# Reshaping a nanobody against a Francisella dehydrogenase

The target, an isocitrate/isopropylmalate family dehydrogenase from Francisella tularensis, has this sequence: RIANGADIEIFRELSRDIYFGEHRTFTDEHGVRCATDIAEYDEHTIRNIVIQAFERSTQRSNRITSVDKANVLDTSRLWRNIVNEVAKDYPRVKVNHMYVDNCAMQMVLNHSQFVVMVTGNLFGDII

The starting binder is a nanobody: EVQLVESGGGVVQPGGSLRLSCVASRIDFRSNSFAWYRQTPGNQRDWLATIGPSGNTDYADSVKGRFTVSRDNAKNTVYLQMNSLRPEDTALYYCRDLLYAYWGQGTLVTVSS

Predicted structure:
């Protein structure tokens, strides 16, 4: 693993996402084994962690990277919308939205671009 | 239900001072962040200052050095001390909680000679 300096702070949401939603294992009508896991976020849970990250950004570089998968997931589209709403209350803070797959690559290639980051529970595990 | 109630507005001469108060009820105050905004007719609300739970503050350039935001957790109250007031500071002043994104009703400040 490429070593990170002590300059990256990641605000990871810890109470929701796929870890705490419904988990279900079943056999369908044809006898095929299936499983589902439900990822869920609400706007207050998102806003709570996002506000903390923005507050910290004002004490650091006034830059925040929000990590999601909004090209695919509705929970990430909500996440991105809430981040954009919160950003209006922190006009000095510059926001960068980044997909989690790109973020994982950028952490290897150019970790120095990151100072304060905010992301959901699962994505925080990945990065 | 959450209420944010601003007070302390009024009429003041240029160069004068006012202290605005925002009392919050039925809301988590200690872990919340609050902001002050102002609005002139025909314009959007302008951000002025933000204060976090630890007392960390930030200010718009237009008011930095003249306005000070503070909080009293025991009274669930946020303050905006406004000094060296100018006619262009005339506006309706709003308090906003950032955790739940509620607005107060506003308090009017008029700076006129």
């Amino acid at each position: 693993r490429i070593a990170n300096g002590a300059d990256i702070e990641i605000f990871r949401e810890l109470s929701r996402d796929i870890y705490f939603g419904e988990h279900r294992t079943f056999t369908d009508e044809h006898g095929v084994r299936c499983a589902t896991d439900i990822a869920e976020y609400d706007e207050h849970t998102i806003r709570n962690i996002v506000i903390q990250a923005f507050e910290r950004s004002t004490q650091r570089s006034n830059r925040i990277t929000s990590v999601d998968k909004a090209n695919v997931l509705d929970t990430s589209r909500l996440w991105r919308n809430i981040v954009n709403e919160v950003a209006k209350d922190y006009p000095r803070v510059k926001v960068n939205h980044m997909y989690v797959d790109n973020c994982a690559m950028q952490m290897v290639l150019n970790h120095s671009q990151f100072v304060v980051m905010v992301t959901g529970n699962l994505f925080g595990d990945i990065i | 239900e959450v209420q944010l109630v601003e007070s302390g507005g009024g009429v003041v001469q240029p160069g004068g001072s006012l202290r605005l108060s925002c009392v919050a009820s039925r809301i988590d105050f200690r872990s919340n962040s609050f902001a002050w905004y102002r609005q002139t007719p025909g314009n959007q609300r302008d951000w002025l200052a933000t204060i976090g739970p630890s007392g960390n503050t930030d200010y718009a350039d237009s008011v930095k050095g003249r306005f000070t935001v503070s909080r009293d957790n025991a009274k669930n109250t946020v303050y905006l001390q406004m000094n060296s007031l100018r006619p262009e500071d005339t506006a309706l002043y709003y308090c906003r909680d950032l955790l739940y994104a509620y607005w107060g009703q506003g308090t009017l400040v008029t700076v006129s000679s």

The site combines a helical surface, including the target's Arg47, Ile51, Glu55, Thr58, Glu85 and Asp89, with loop residues such as Tyr90, Pro91 and Arg92. Numbering runs sequentially along each chain, without an antibody scheme.

Every structure and binding outcome here comes from computation, and none is measured. Each mutant is built on, and compared with, the best design so far, which we call the template.

## CDR3 and its neighboring loops

Does L98R make the binder stick better? No, predicted binding is far worse. The binder's Leu98, in CDR3, rests against the target's Asp89 and Tyr90, and with arginine the model finds no convincing docking. A nearby aspartate may look inviting, but this spot probably suits a compact hydrocarbon better than a long, charged side chain.

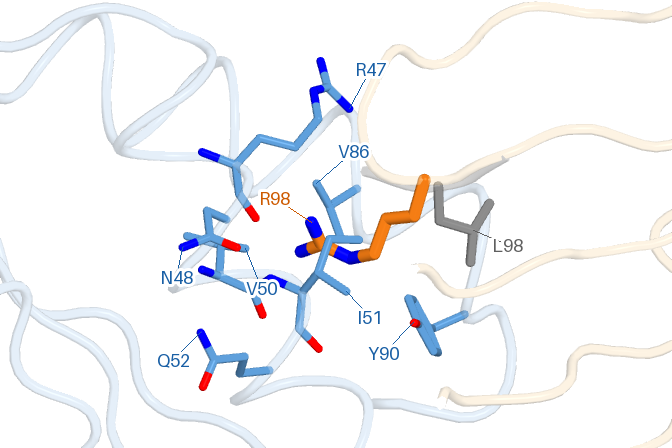
L98R, overlaid on the template's pose near the target's Ile51 and Tyr90, with old side chains in gray, new ones in orange and target residues in blue. Dashes in these pictures mark polar contacts in a single prediction; the text counts only contacts that most of the models share.

Would S33P/N56D/D58T bind less well than the template? Yes, much less well, the prediction says. In the template, CDR1's Ser33 hydrogen-bonds to the target's Glu55. In CDR2, Asn56 hydrogen-bonds to the target's Thr58 and touches its Gln59, while Asp58 forms a salt bridge with its Arg92. The mutant has no reliable placement, and we cannot tell which substitution is responsible.

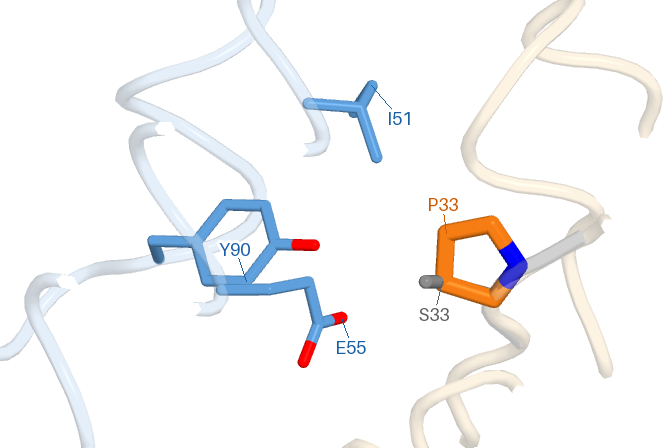
S33P, overlaid on the template's pose beside the target's Ile51, Glu55 and Tyr90.

Should we anticipate weaker binding from R96H/L98F/L99I? Yes, far weaker binding is expected. These CDR3 substitutions disturb Arg96's salt bridge to the target's Asp89, Leu98's seat beside Tyr90, and Leu99's contact with Asn48. Histidine is shorter than arginine and mostly neutral, and phenylalanine needs extra room, so either might explain the uncertain docking.

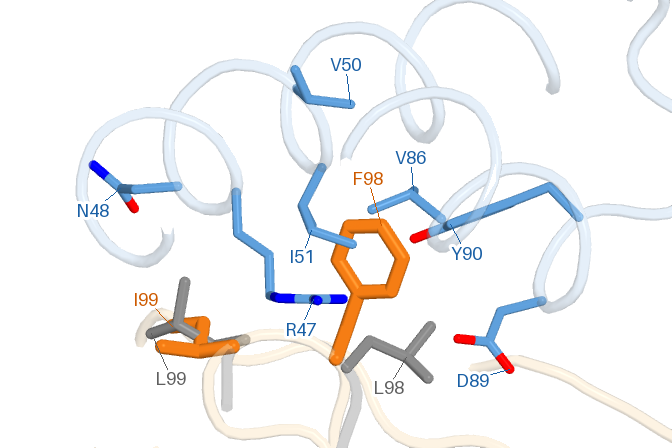
L98F and L99I, overlaid on the template's pose near the target's Asn48, Ile51 and Tyr90.

Does R96E improve binding? No, computed binding falls sharply, leaving no dependable pose. The binder's Arg96 both leans on the target's Asp89 and pairs with its charge. Glutamate would put acid against acid, likely turning attraction into repulsion.

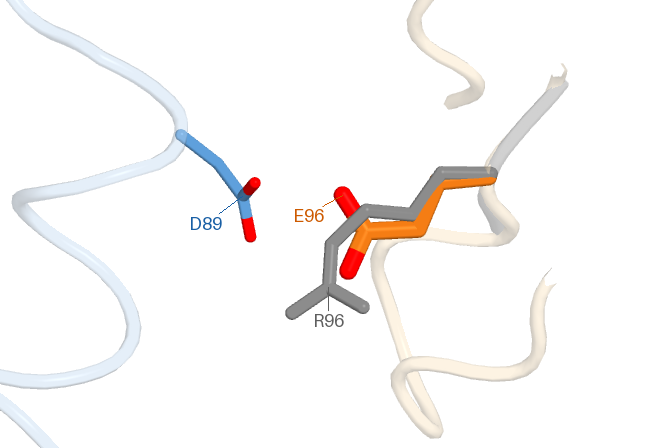
R96E, overlaid on the template's pose next to the target's Asp89.

## The loops facing Glu55 and Arg92

Would D58E/L98I/A101G bind less well? Yes, it is predicted to be worse. The substitutions lengthen the binder's acid facing Arg92, reshape its side chain against Tyr90, and remove a CDR3 methyl group that only grazes the target's Arg47. Each looks mild, yet together they leave the docking unresolved.

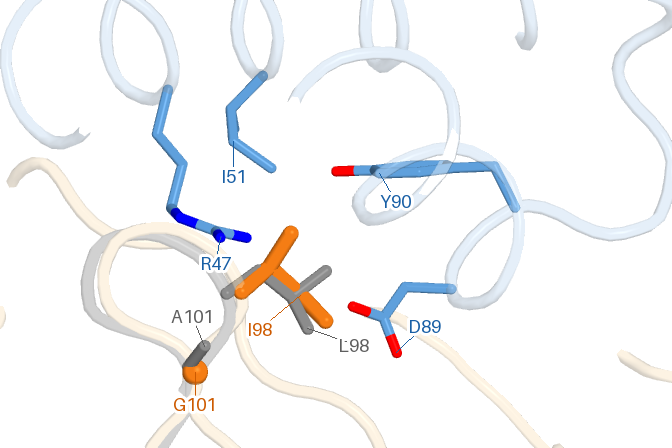
L98I and A101G, overlaid on the template's pose near the target's Arg47, Ile51 and Tyr90.

Might we expect D58E alone to weaken binding? Yes, the predicted loss is large, with no trustworthy complex. Glutamate keeps the charge that pairs the binder's Asp58 with the target's Arg92, so charge alone is not enough. The original contacts do not explain why it fares so badly.

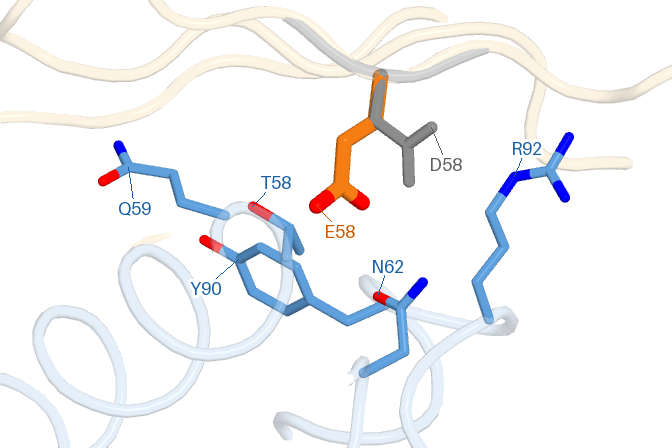
D58E, overlaid on the template's pose near the target's Thr58, Asn62 and Arg92.

Does S33P by itself help the binder stick? Yes, predicted binding improves, and this mutant becomes the template. Serine's hydrogen bond to the target's Glu55 gives way to a proline ring lying against Ile51 and Glu55. The binder's Pro53 also settles onto Glu55, while its Asn56 loses touch with the target's Gln59.

Close nonpolar packing seems to be worth more here than the hydrogen bond, and proline may also steady CDR1. The earlier triple mutant evidently hid a useful substitution.

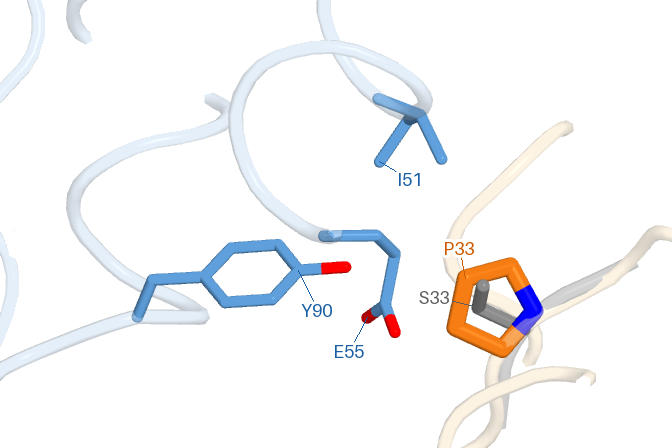
S33P beside the target's Ile51, Glu55 and Tyr90.

Would G52F/P53Q/D58M bind less well than this new template? Yes, it is modelled as far weaker, with no secure pose. In CDR2, Gly52 skims the target's Glu55, Pro53 rests on it, and Asp58 pairs with Arg92. Crowding from phenylalanine, loss of the proline ring and loss of a polar group at 58 are all plausible causes.

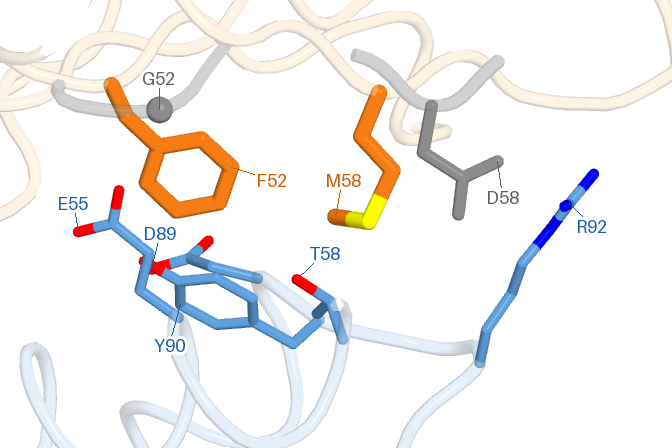
D58M and G52F near the target's Glu55, Thr58 and Arg92.

## Packing and polar contacts around Ile51 and Asp89

Should we anticipate weaker binding from L99S? Yes, weaker binding is predicted. The binder's Leu99 now covers the target's Asn48 and Ile51, whereas serine merely brushes Arg47 and Ile51. A small polar side chain probably leaves too much of the hydrophobic Ile51 uncovered.

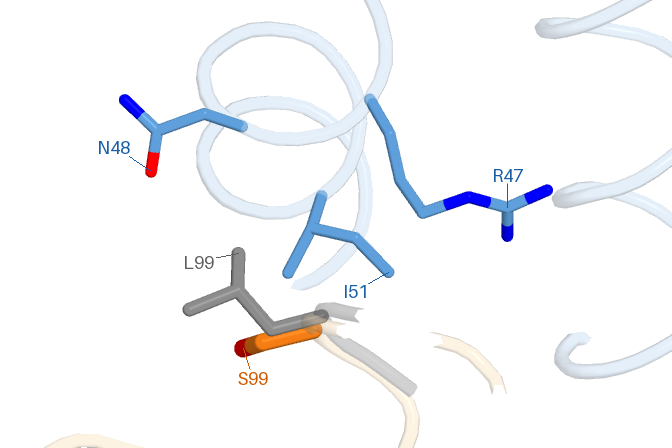
L99S near the target's Arg47, Asn48 and Ile51.

Does D58Q/R96K make the binder stick better? Yes, computed binding improves, and both substitutions enter the template. The binder's Gln58 gives up the salt bridge to Arg92 but still lies against that residue, adding contact with the target's Thr58 and a hydrogen bond to its Asn62. Lys96 keeps the bridge to Asp89 without arginine's close approach to the target's similarly charged Arg47.

Elsewhere, the binder's Thr50 picks up a hydrogen bond to the Asp89 backbone and packs against Tyr90, and its Lys64 no longer sits close to Arg92. Better hydrogen bonding and less repulsion could both contribute, but neither substitution is tested alone.

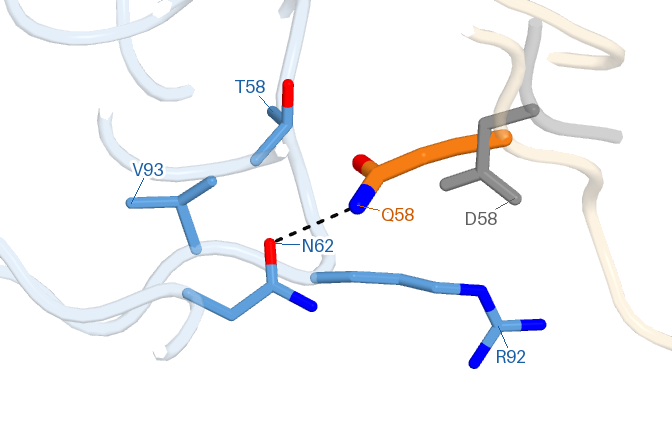
D58Q among the target's Thr58, Asn62, Arg92 and Val93.

Would T50V/Q58L bind less well? Yes, far less well in the prediction, which gives no settled complex. Both CDR2 substitutions keep a similar size but remove a polar group. Valine cannot make Thr50's hydrogen bond to the target's Asp89 backbone, nor leucine Gln58's bond to Asn62. This suggests that at least one of those bonds matters.

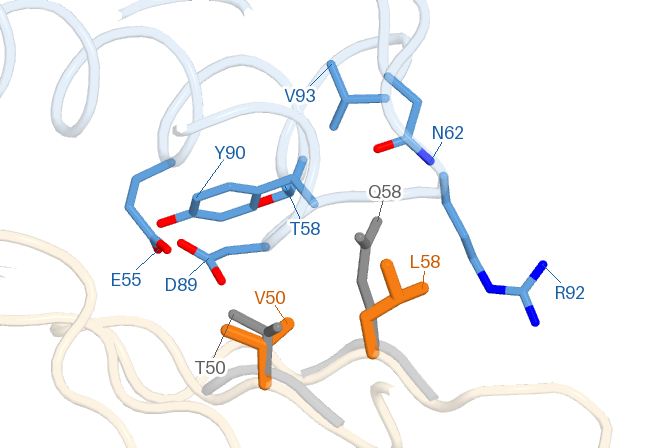
Q58L and T50V, overlaid on the template's pose near the target's Asn62, Asp89 and Arg92.

Would one expect L98I alone to weaken binding? No, comparable binding is expected, and the template keeps leucine. Isoleucine preserves the contacts with the target's Asp89 and Tyr90 and also reaches Ile51. Either compact aliphatic shape seems to fit, although the added contact brings no clear gain.

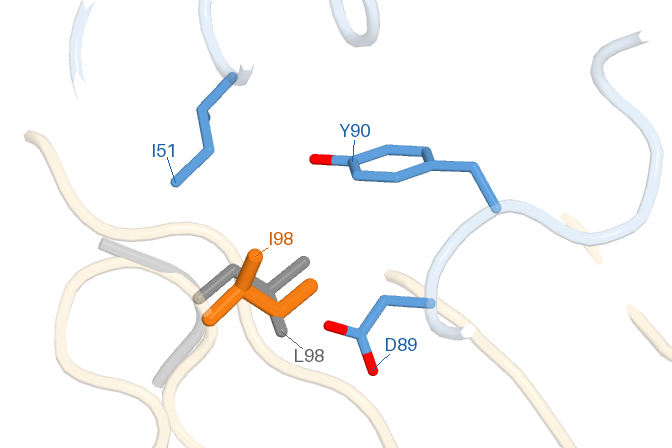
L98I against the target's Ile51, Asp89 and Tyr90.

## The rim and the Ile51 patch

Does N56Y/Y100S improve binding? No, predicted binding is much worse, and the docking becomes uncertain. The binder's Asn56 hydrogen-bonds to the target's Thr58, while CDR3's Tyr100 only brushes His44 and Arg47. A bulky ring at 56 may disrupt that bond, or Tyr100 may support its own loop in ways the target contacts do not reveal.

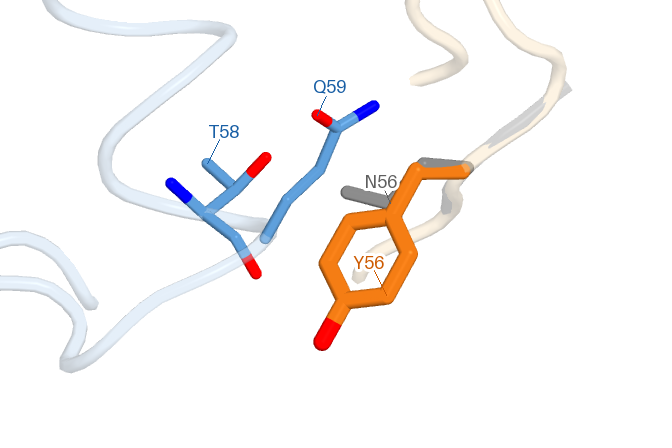
N56Y, overlaid on the template's pose beside the target's Thr58 and Gln59.

Would L98F/L99A/Y100F bind less well? Yes, it is computed to be far weaker, without a credible pose. It enlarges the binder's side chain against Tyr90, shrinks the one covering Ile51, and removes a hydroxyl near His44 and Arg47. Trouble from trimming Leu99 would agree with the serine result, but phenylalanine at 98 is also a suspect.

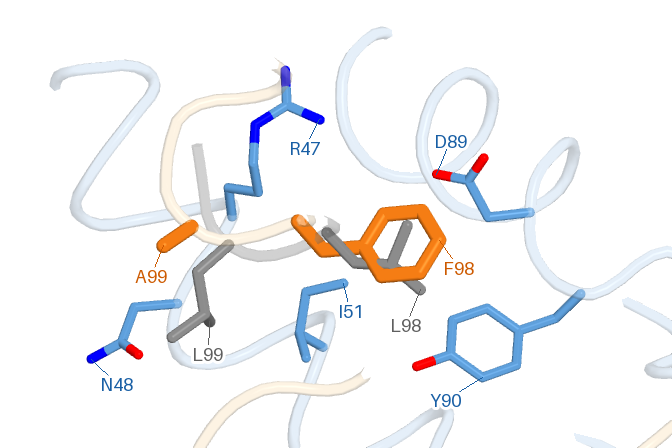
L98F and L99A, overlaid on the template's pose near the target's Ile51, Asp89 and Tyr90.

Should we anticipate weaker binding from P33N? Yes, a steep drop is predicted, and no clear binding arrangement emerges. The binder's Pro33 fits against the target's Ile51 and Glu55. Asparagine is polar like the original serine but larger, and it lacks proline's rigidity, so it may fit this close contact poorly.

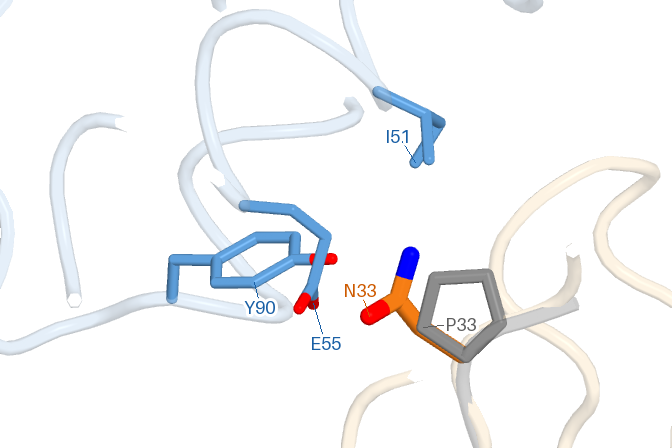
P33N, overlaid on the template's pose near the target's Ile51, Glu55 and Tyr90.

Does S54G/L98I/A101R make the binder stick better? Yes, modelled binding improves, and all three substitutions carry forward. Where alanine hardly reached the target's Arg47, Arg101 lies along it and forms a salt bridge with Glu85, despite bringing two positive charges close together. Ile98 again adds contact with Ile51. In CDR2, Gly54 gives up serine's hydrogen bond to the target's Gln59, while Asn56 regains contact with that residue.

Since L98I alone changes little, the new salt bridge is an attractive explanation, though its effect cannot be separated from the accompanying changes.

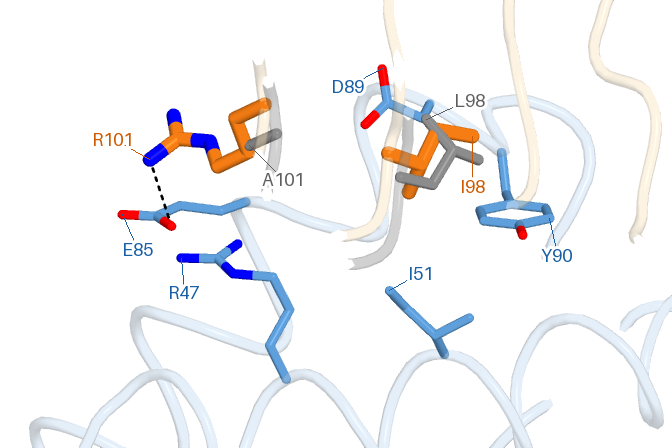
L98I and A101R among the target's Arg47, Ile51, Glu85 and Tyr90.

Would P33L/Y59A/Y100D bind less well? Yes, predicted binding is far poorer, with no well-defined pose. The binder's Pro33 sits on the target's Ile51, its Tyr59 in CDR2 hydrogen-bonds through the backbone to Arg92, and its Tyr100 grazes His44. Alanine could still make that backbone bond, so crowding at 33 or lost structural support from the tyrosines may be involved.

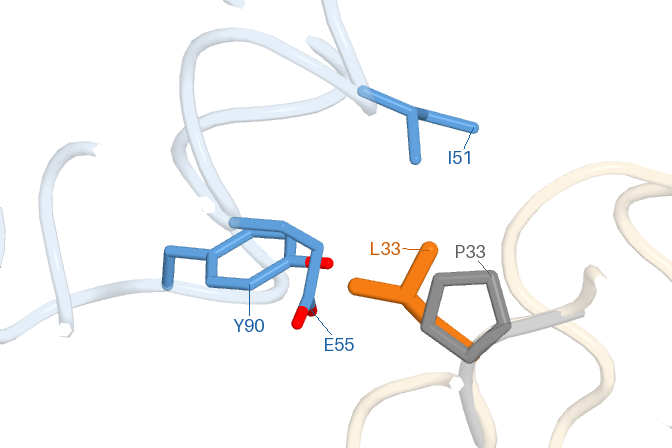
P33L, overlaid on the template's pose beside the target's Ile51, Glu55 and Tyr90.

## What this surface asks of a binder

The best design carries S33P/S54G/D58Q/R96K/L98I/A101R. It has a confidently modelled interface and is predicted to bind far better than the starting nanobody.

Its sequence is: EVQLVESGGGVVQPGGSLRLSCVASRIDFRSNPFAWYRQTPGNQRDWLATIGPGGNTQYADSVKGRFTVSRDNAKNTVYLQMNSLRPEDTALYYCKDILYRYWGQGTLVTVSS

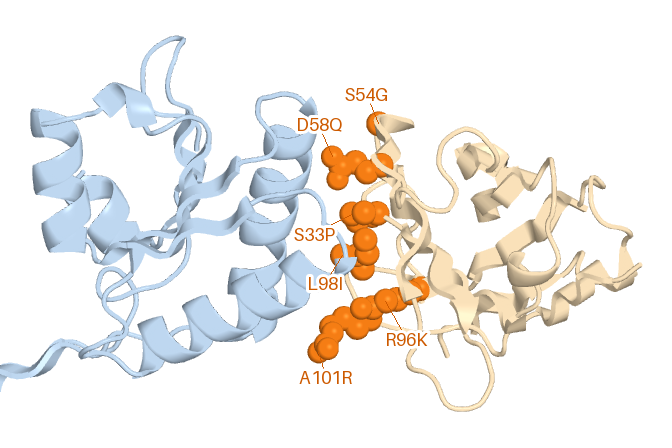
The final complex, with the target in pale blue, the binder in pale orange and side chains that differ from the start as orange spheres.

The predictions favor compact nonpolar side chains over the target's Ile51 and Tyr90: proline at binder position 33, leucine or isoleucine at 98, and leucine at 99. The binder's Pro53 against Glu55 and its framework Trp47 against Pro91 extend this packing.

Around that patch, they favor well-placed polar groups. The target's Asp89 takes a positive partner at binder position 96, along with hydrogen bonds from Thr50 and framework Tyr37. The binder's Gln58 reaches Asn62, its framework Asp61 pairs with Arg92, and its Arg101 bridges to Glu85. Support for Gln58, Lys96 and Arg101 comes only from combined substitutions, and the framework contacts are untested.

The predictions argue against an acid at binder position 96, arginine at 98, serine at 99, asparagine at 33 and glutamate at 58. More tentatively, avoid adding aromatic bulk at 52, 56 or 98, or stripping the polar groups from 50 and 58 together.